Engineer: What is the target, and where does the binder sit?

Analyst: It is an S1 motif domain-containing protein from Actinomycetes. A nanobody covers several of its strands and neighboring helices and loops. The structures and outcomes here all come from computation, not from measured binding.

Engineer: The target sequence is: MSQHKVWQDFLARNSTGSVIDGTVTSVAPFGAFLEVAPGIHALLHASGYTDAPAVGASMPVRILDIDEEKVRLSVAPA

The starting nanobody is: DVQLVESGGGLVQPGGSLRLSCAASESDFSLFYMAWYRQGPGEQRELVAVILHRDARNYADSVKGRFTISRDNAKNMVYLLMSNLRPEDTAVYYCNRVGRGPWGQGTQVTVSS

Structure prediction before any mutation:
């Protein structure tokens, strides 16, 4: 399945305010990346937590912003 | 799935520059966050730079102002321009879809004083 199809399916099921589960795949000083669907990542900005989440952790997040063209998702802890 | 091949590493003196390249095999390349990571001797792999499309770039504090990530979506390439290199930048450098795997072989950068 192409990433475009995965992304379109994600948008059909989710919007700003949706609470979804994400798995942390990488952590950097500016934030954590979570996989929220196969190949779809969201950014949890470092301002949204005090302690960085562990890589591999699953956690609920709330969608703050969606940029449909750039496949950009911003989230916060739910 | 996506294969990623890193190249451009080598031995340089402190203060030198290198440009690393990452070739991707997948045509959906432009839809991904892409990142460079590095792993020094006895250390864990750390993210040093990330790019989303062409608009947003973020860097680890340790490389900010010295490293520049860029991408050429038409060629399915990601680059890391490293300048003013220091011995502590010595590591194997990897390109990846922000930790999603699989990881490539990496490219060794050695900065010797």
């Amino acid at each position: 399945m192409s990433q475009h199809k995965v992304w379109q399916d994600f948008l059909a099921r989710n919007s700003t305010g949706s609470v979804i589960d994400g798995t942390v795949t990488s952590v950097a000083p500016f934030g954590a990346f979570l996989e929220v669907a196969p190949g779809i990542h969201a950014l949890l900005h470092a301002s949204g937590y005090t302690d960085a989440p562990a890589v591999g952790a699953s956690m609920p997040v709330r969608i703050l912003d969606i940029d449909e063209e750039k496949v950009r998702l911003s989230v916060a802890p739910a | 799935d996506v294969q990623l091949v890193e190249s451009g590493g080598g031995l340089v003196q402190p203060g030198g520059s290198l440009r690393l390249s990452c070739a991707a095999s997948e045509s959906d390349f432009s839809l991904f966050y892409m990142a460079w990571y590095r792993q020094g001797p006895g250390e864990q792999r750390e993210l040093v730079a990330v790019i989303l499309h062409r608009d947003a770039r973020n860097y680890a504090d340790s490389v900010k102002g010295r490293f520049t990530i860029s991408r050429d979506n038409a060629k399915n390439m990601v680059y890391l321009l490293m300048s003013n290199l220091r011995p502590e930048d010595t590591a194997v450098y990897y390109c990846n879809r922000v930790g999603r795997g699989p990881w490539g072989q990496g490219t060794q950068v050695t900065v010797s004083s």

Numbering runs sequentially along each chain, not by an antibody scheme. What about glutamate in place of the binder's Tyr33 and tyrosine in place of its Asp55?

Analyst: Tyr33 rests against the target's Phe33 and His41, and Asp55 forms a salt bridge with its Lys70. The pair is disfavored by the calculation. No reliable pose emerges, and losing either the aromatic contact or the charge pairing could be responsible.

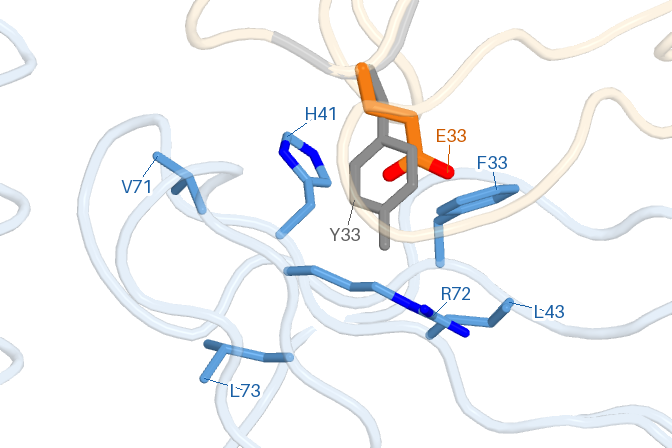
Glutamate (new, orange) in place of Tyr33 (old, gray), overlaid on the earlier pose near target Phe33 and His41 (blue). Only one of the repeated predictions is pictured each time, with dashes for its possible hydrogen bonds; some don't hold up in repeat predictions, and the text doesn't count them.

Engineer: And methionine in place of Leu31, asparagine in place of Tyr59 and arginine in place of Gly99?

Analyst: Leu31 touches the target's Gln3, His4 and Val71, Tyr59 has no steady contact, and Gly99 grazes its Thr25 and Ser26. This variant comes out behind in the prediction. Its placement is uncertain, and no single mutation can be blamed.

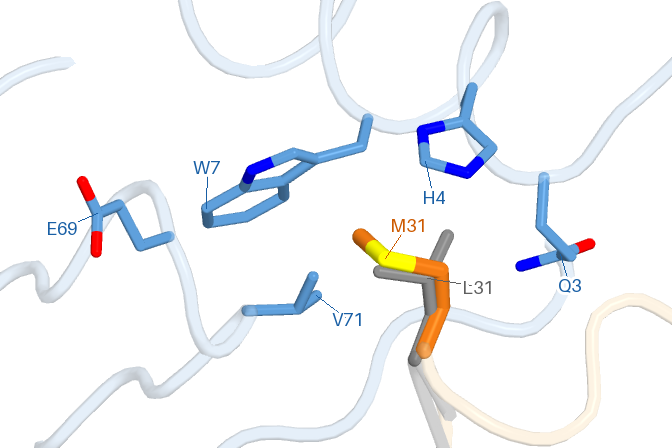
Methionine in place of Leu31, overlaid on the earlier pose near target Gln3, His4 and Val71.

Engineer: Glutamate in place of Asp28, in CDR1?

Analyst: Asp28 lies against the target's Gln3 and hydrogen-bonds to its backbone. The mutation is predicted to impair binding and leaves no dependable pose. Since the charge is unchanged, side-chain length probably matters.

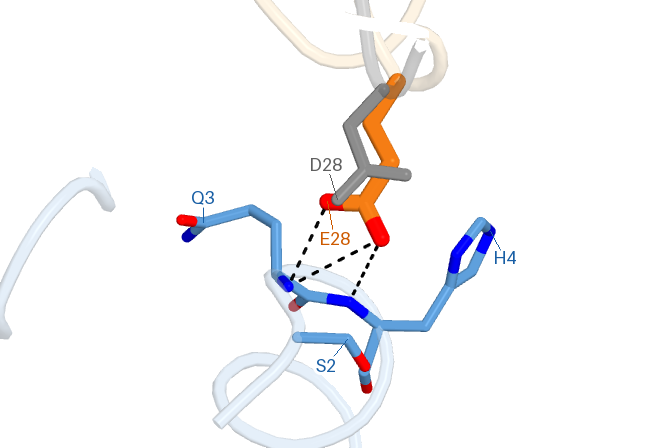
Glutamate in place of Asp28, near target Ser2, Gln3 and His4.

Engineer: What about phenylalanine in place of Leu31, tryptophan in place of Tyr33 and valine in place of Arg100?

Analyst: The first two have the contacts already described, while Arg100 pairs with the target's Glu35 and touches its Gly39 and His41. The combination outperforms in silico and becomes the working design. Phe31 additionally reaches target Trp7. Trp33 adds target Ala42 and Leu43 and hydrogen-bonds to the Val71 backbone, while Val100 meets target Thr25. Larger rings plausibly fill the surface better, though the credit cannot be divided.

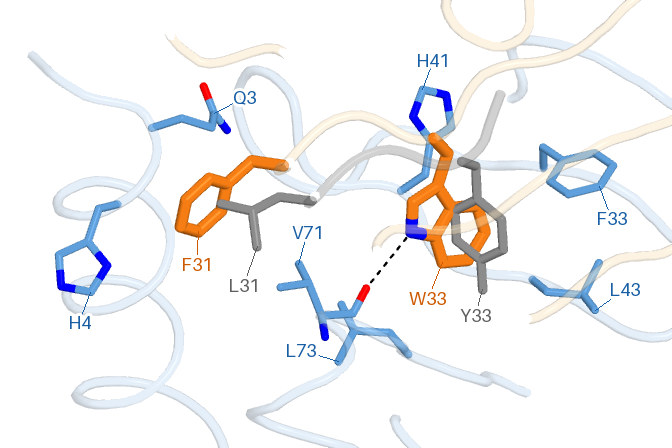
Tryptophan in place of Tyr33 and phenylalanine in place of Leu31, with target Gln3, Phe33, His41 and Val71.

Engineer: Valine in place of His53 and asparagine in place of Val98?

Analyst: His53, in CDR2, contacts the target's Lys70 and Val71. Val98, in CDR3, sits against its Phe33 and His41 and makes a backbone hydrogen bond to its Thr25. The variant is predicted to bind far more weakly, without a trustworthy pose. Polar asparagine may suit that aromatic patch poorly, but either mutation could be at fault.

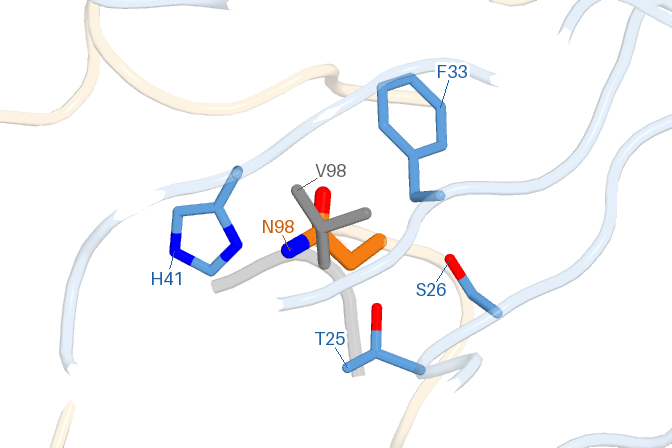
Asparagine in place of Val98, near target Thr25, Phe33 and His41.

Engineer: How does a round with phenylalanine in place of Leu52 and leucine in place of Asn58 go?

Analyst: Leu52 now only brushes the target's Arg72, and Asn58 touches its Phe30. The calculation favors the pair, and both are carried forward. Phe52 settles against Arg72, perhaps because rings interact well with arginine's flat, charged end, and Leu58 gives Phe30 a hydrophobic partner. The binder's Arg97 also gains a salt bridge with target Glu35.

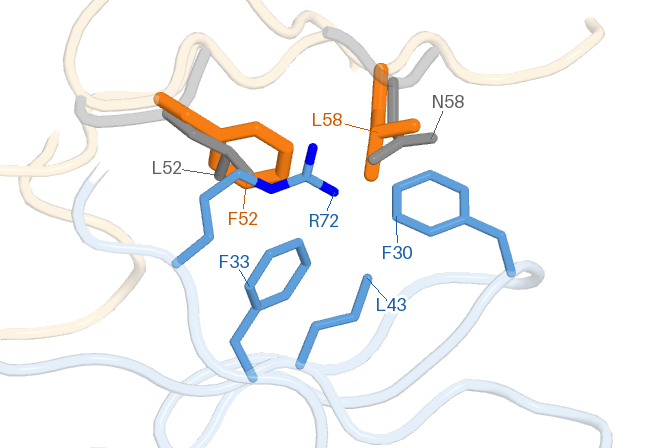
Leucine in place of Asn58 and phenylalanine in place of Leu52, with target Phe30 and Arg72.

Engineer: Proline in place of Asp28 and lysine in place of Leu58?

Analyst: Asp28 still hydrogen-bonds to the target's Gln3, and Leu58 leans on its Phe30. This variant underperforms in silico. Both new residues touch the same partners, but proline loses the hydrogen bond and lysine brings charge to a hydrophobic contact. Either might explain it.

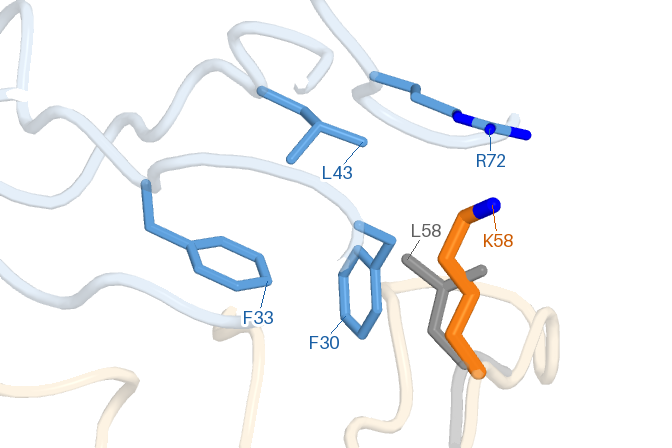
Lysine in place of Leu58, near target Phe30 and Phe33.

Engineer: Serine in place of His53 and valine in place of Tyr59?

Analyst: His53 touches the target's Val71, and Tyr59 skims its Phe30. The pair comes out far ahead in the prediction and joins the working design. Their own contacts hardly change, but the binder's Val50 regains Phe30 and its Arg54 meets target Lys70. Smaller side chains may let CDR2 settle better.

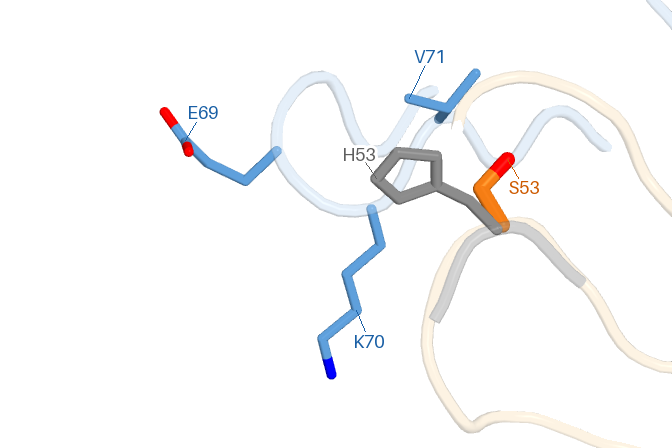
Serine in place of His53, near target Glu69, Lys70 and Val71.

Engineer: Tyrosine in place of Phe32?

Analyst: Phe32 contacts the target's Gln3 and Gly39. The prediction is about level, so phenylalanine stays. Tyrosine keeps both contacts and adds a hydrogen bond to Gln3, which may merely replace one with water.

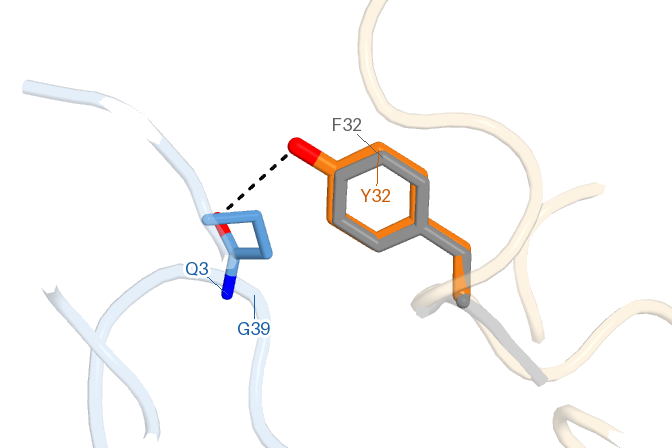
Tyrosine in place of Phe32, with target Gln3 and Gly39.

Engineer: Asparagine in place of Val98, with alanine in place of Gly99?

Analyst: Val98 keeps its contacts, now with backbone hydrogen bonds to both Thr25 and His41 of the target, and Gly99 grazes Thr25. The calculation strongly disfavors this pair and cannot place it reliably. Asn98 is again suspect, though again it has company.

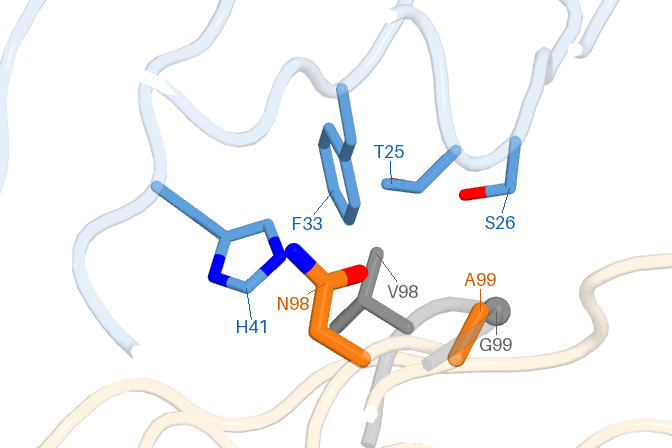
Asparagine in place of Val98 and alanine in place of Gly99, near target Thr25, Phe33 and His41.

Engineer: Aspartate in place of Ala56?

Analyst: Ala56 scarcely reaches the target's Arg72. This mutation is predicted to improve binding and is kept. Asp56 forms salt bridges with target Lys70 and Arg72, so complementary charge is the likely reason.

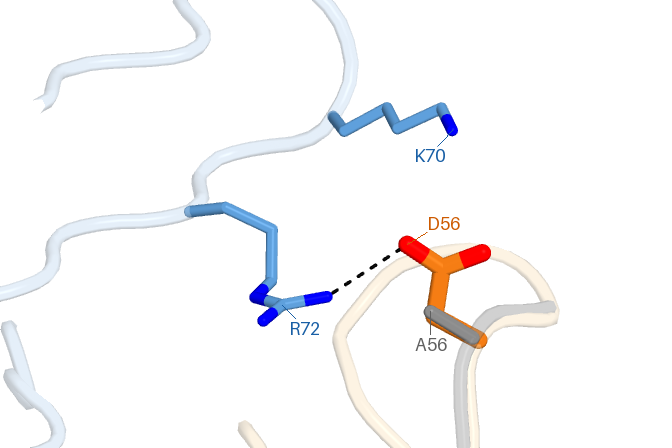
Aspartate in place of Ala56, with target Lys70 and Arg72.

Engineer: Glycine in place of Phe52?

Analyst: Phe52 lies against the target's Arg72. The variant falls far behind in the prediction. Glycine makes no steady contact, and the binder's Trp33 loses target Ala42 and Leu43 while its Val50 loses Phe30. The ring apparently supports neighboring contacts too.

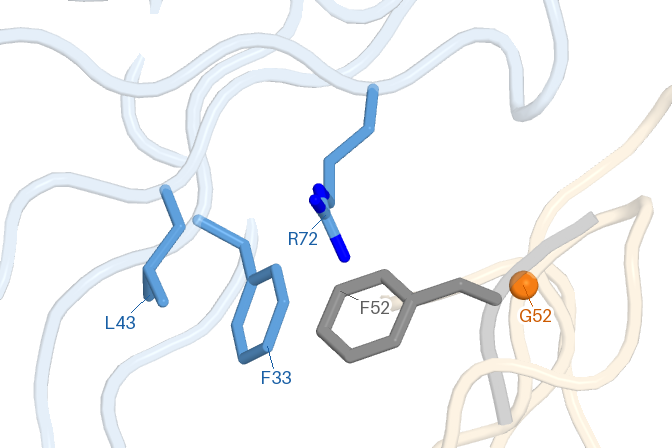
Glycine in place of Phe52, near target Phe33, Leu43 and Arg72.

Engineer: Isoleucine in place of Phe31?

Analyst: Phe31 touches the target's Gln3, His4, Trp7 and Val71. The variant is predicted to bind more weakly. Isoleucine misses Trp7, as leucine does, suggesting that the ring's reach matters.

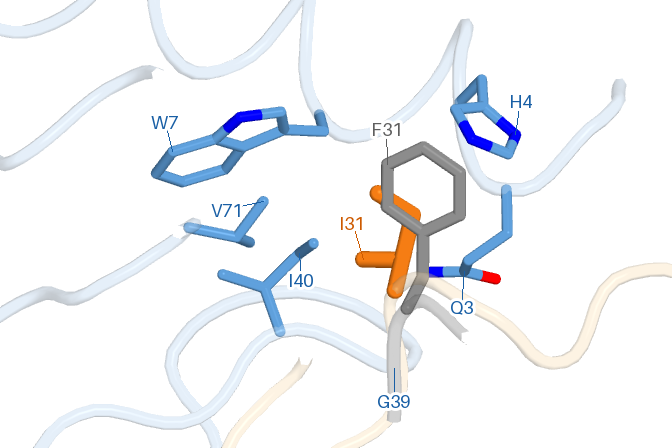
Isoleucine in place of Phe31, with target Gln3, His4, Trp7 and Val71.

Engineer: Asparagine in place of Ser53 and glutamate in place of Asp56?

Analyst: Ser53 touches the target's Val71, and Asp56 pairs with its Lys70 and Arg72. Together the mutations underperform in silico. Glu56 keeps the salt bridges, Asn53 trades Val71 for a hydrogen bond to the Lys70 backbone, and the binder's Arg54 loses Lys70. The longer side chains may fit this loop less well.

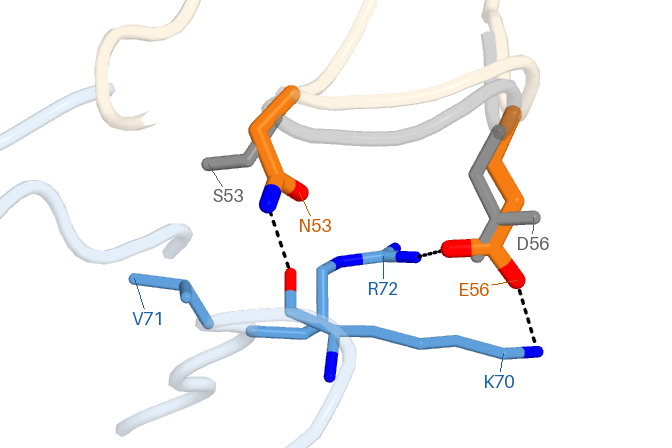
Glutamate in place of Asp56 and asparagine in place of Ser53, with target Lys70, Val71 and Arg72.

Engineer: Leucine in place of Phe52 and alanine in place of Gly99?

Analyst: Phe52 meets the target's Arg72, and Gly99 just reaches its Thr25. This round is predicted to impair binding greatly. Both replacements touch those partners, though the binder's Val50 loses target Phe30. The contacts hardly explain so large a drop; losing the ring or glycine's flexibility might.

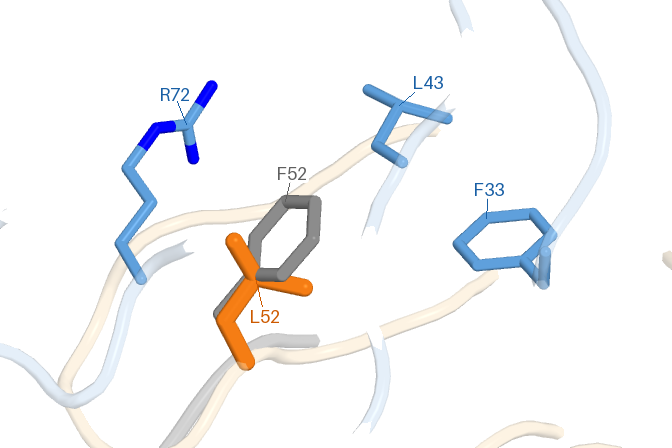
Leucine in place of Phe52, near target Phe33, Leu43 and Arg72.

Engineer: Threonine in place of Asp56 and tyrosine in place of Val98?

Analyst: Asp56 pairs with the target's Lys70 and Arg72, and Val98 nestles against its Phe33 and His41. The pair is heavily disfavored by the calculation, with no convincing pose. Threonine removes the charge, and tyrosine may be too bulky.

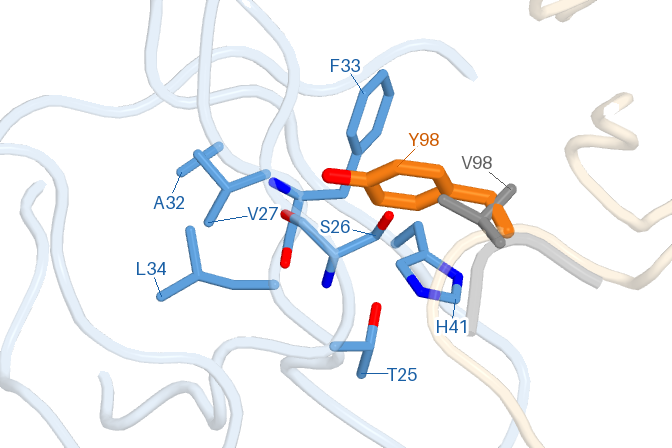
Tyrosine in place of Val98, overlaid on the earlier pose near target Thr25, Phe33 and His41.

Engineer: Methionine in place of Asp28?

Analyst: Asp28 holds its hydrogen bond to the target's Gln3 backbone. The variant is predicted to bind much more weakly. Methionine touches Gln3 without that bond, and the binder's Phe32 and Ser53 lose their Gly39 and Val71 contacts on the target. A short hydrogen-bond acceptor seems to anchor CDR1.

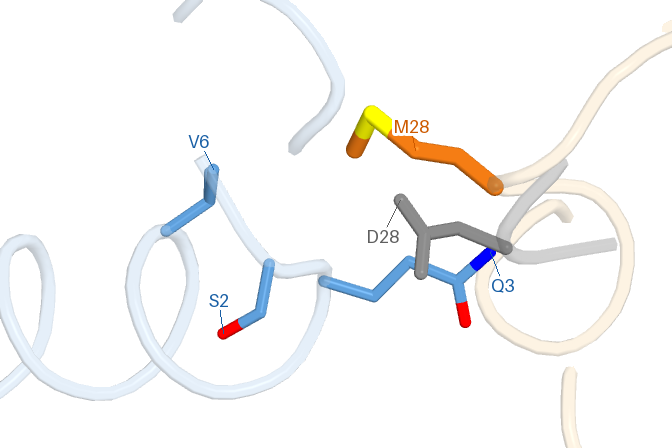
Methionine in place of Asp28, near target Ser2, Gln3 and Val6.

Engineer: Which design is best overall?

Analyst: The working design that gains Asp56. It carries Phe31, Trp33, Phe52, Ser53, Asp56, Leu58, Val59 and Val100, has a confidently modelled interface, and comes out far ahead of the start in the prediction.

Its sequence is: DVQLVESGGGLVQPGGSLRLSCAASESDFSFFWMAWYRQGPGEQRELVAVIFSRDDRLVADSVKGRFTISRDNAKNMVYLLMSNLRPEDTAVYYCNRVGVGPWGQGTQVTVSS

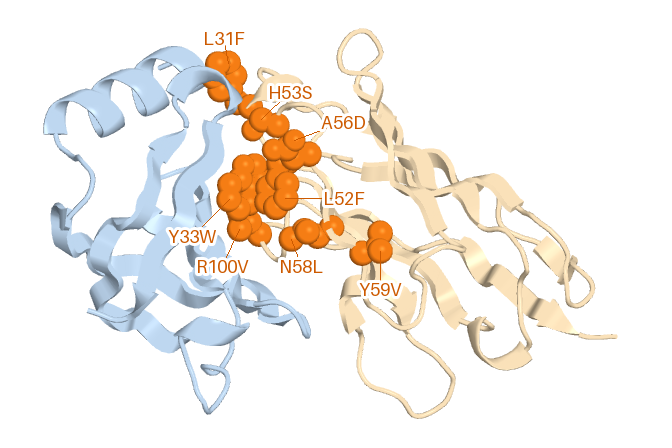
The final complex, with the target pale blue, the binder pale orange and side chains that differ from the start as orange spheres.

Engineer: So what does this target want from a binder?

Analyst: The predictions favor aromatic rings at binder positions 31, reaching target Trp7, and 52, against target Arg72. They favor short acidic side chains at 28, for the target's Gln3 backbone, and 56, for its Lys70 and Arg72. Phenylalanine and tyrosine serve about equally at 32.

Trp33 and Val98 cover the target's Phe33 and His41, Leu47, Val50 and Leu58 cover its Phe30, and Arg97 pairs with its Glu35. Trp33, Leu58, Val100 and the smaller Ser53 and Val59 are favored only in combinations, so their individual worth is uncertain.

The predictions argue against replacing Asp28, even with glutamate, and against giving up the rings at 31 or 52. Polar or bulky replacements for Val98 and anything larger than Gly99 also look risky, although those mutations never appear alone.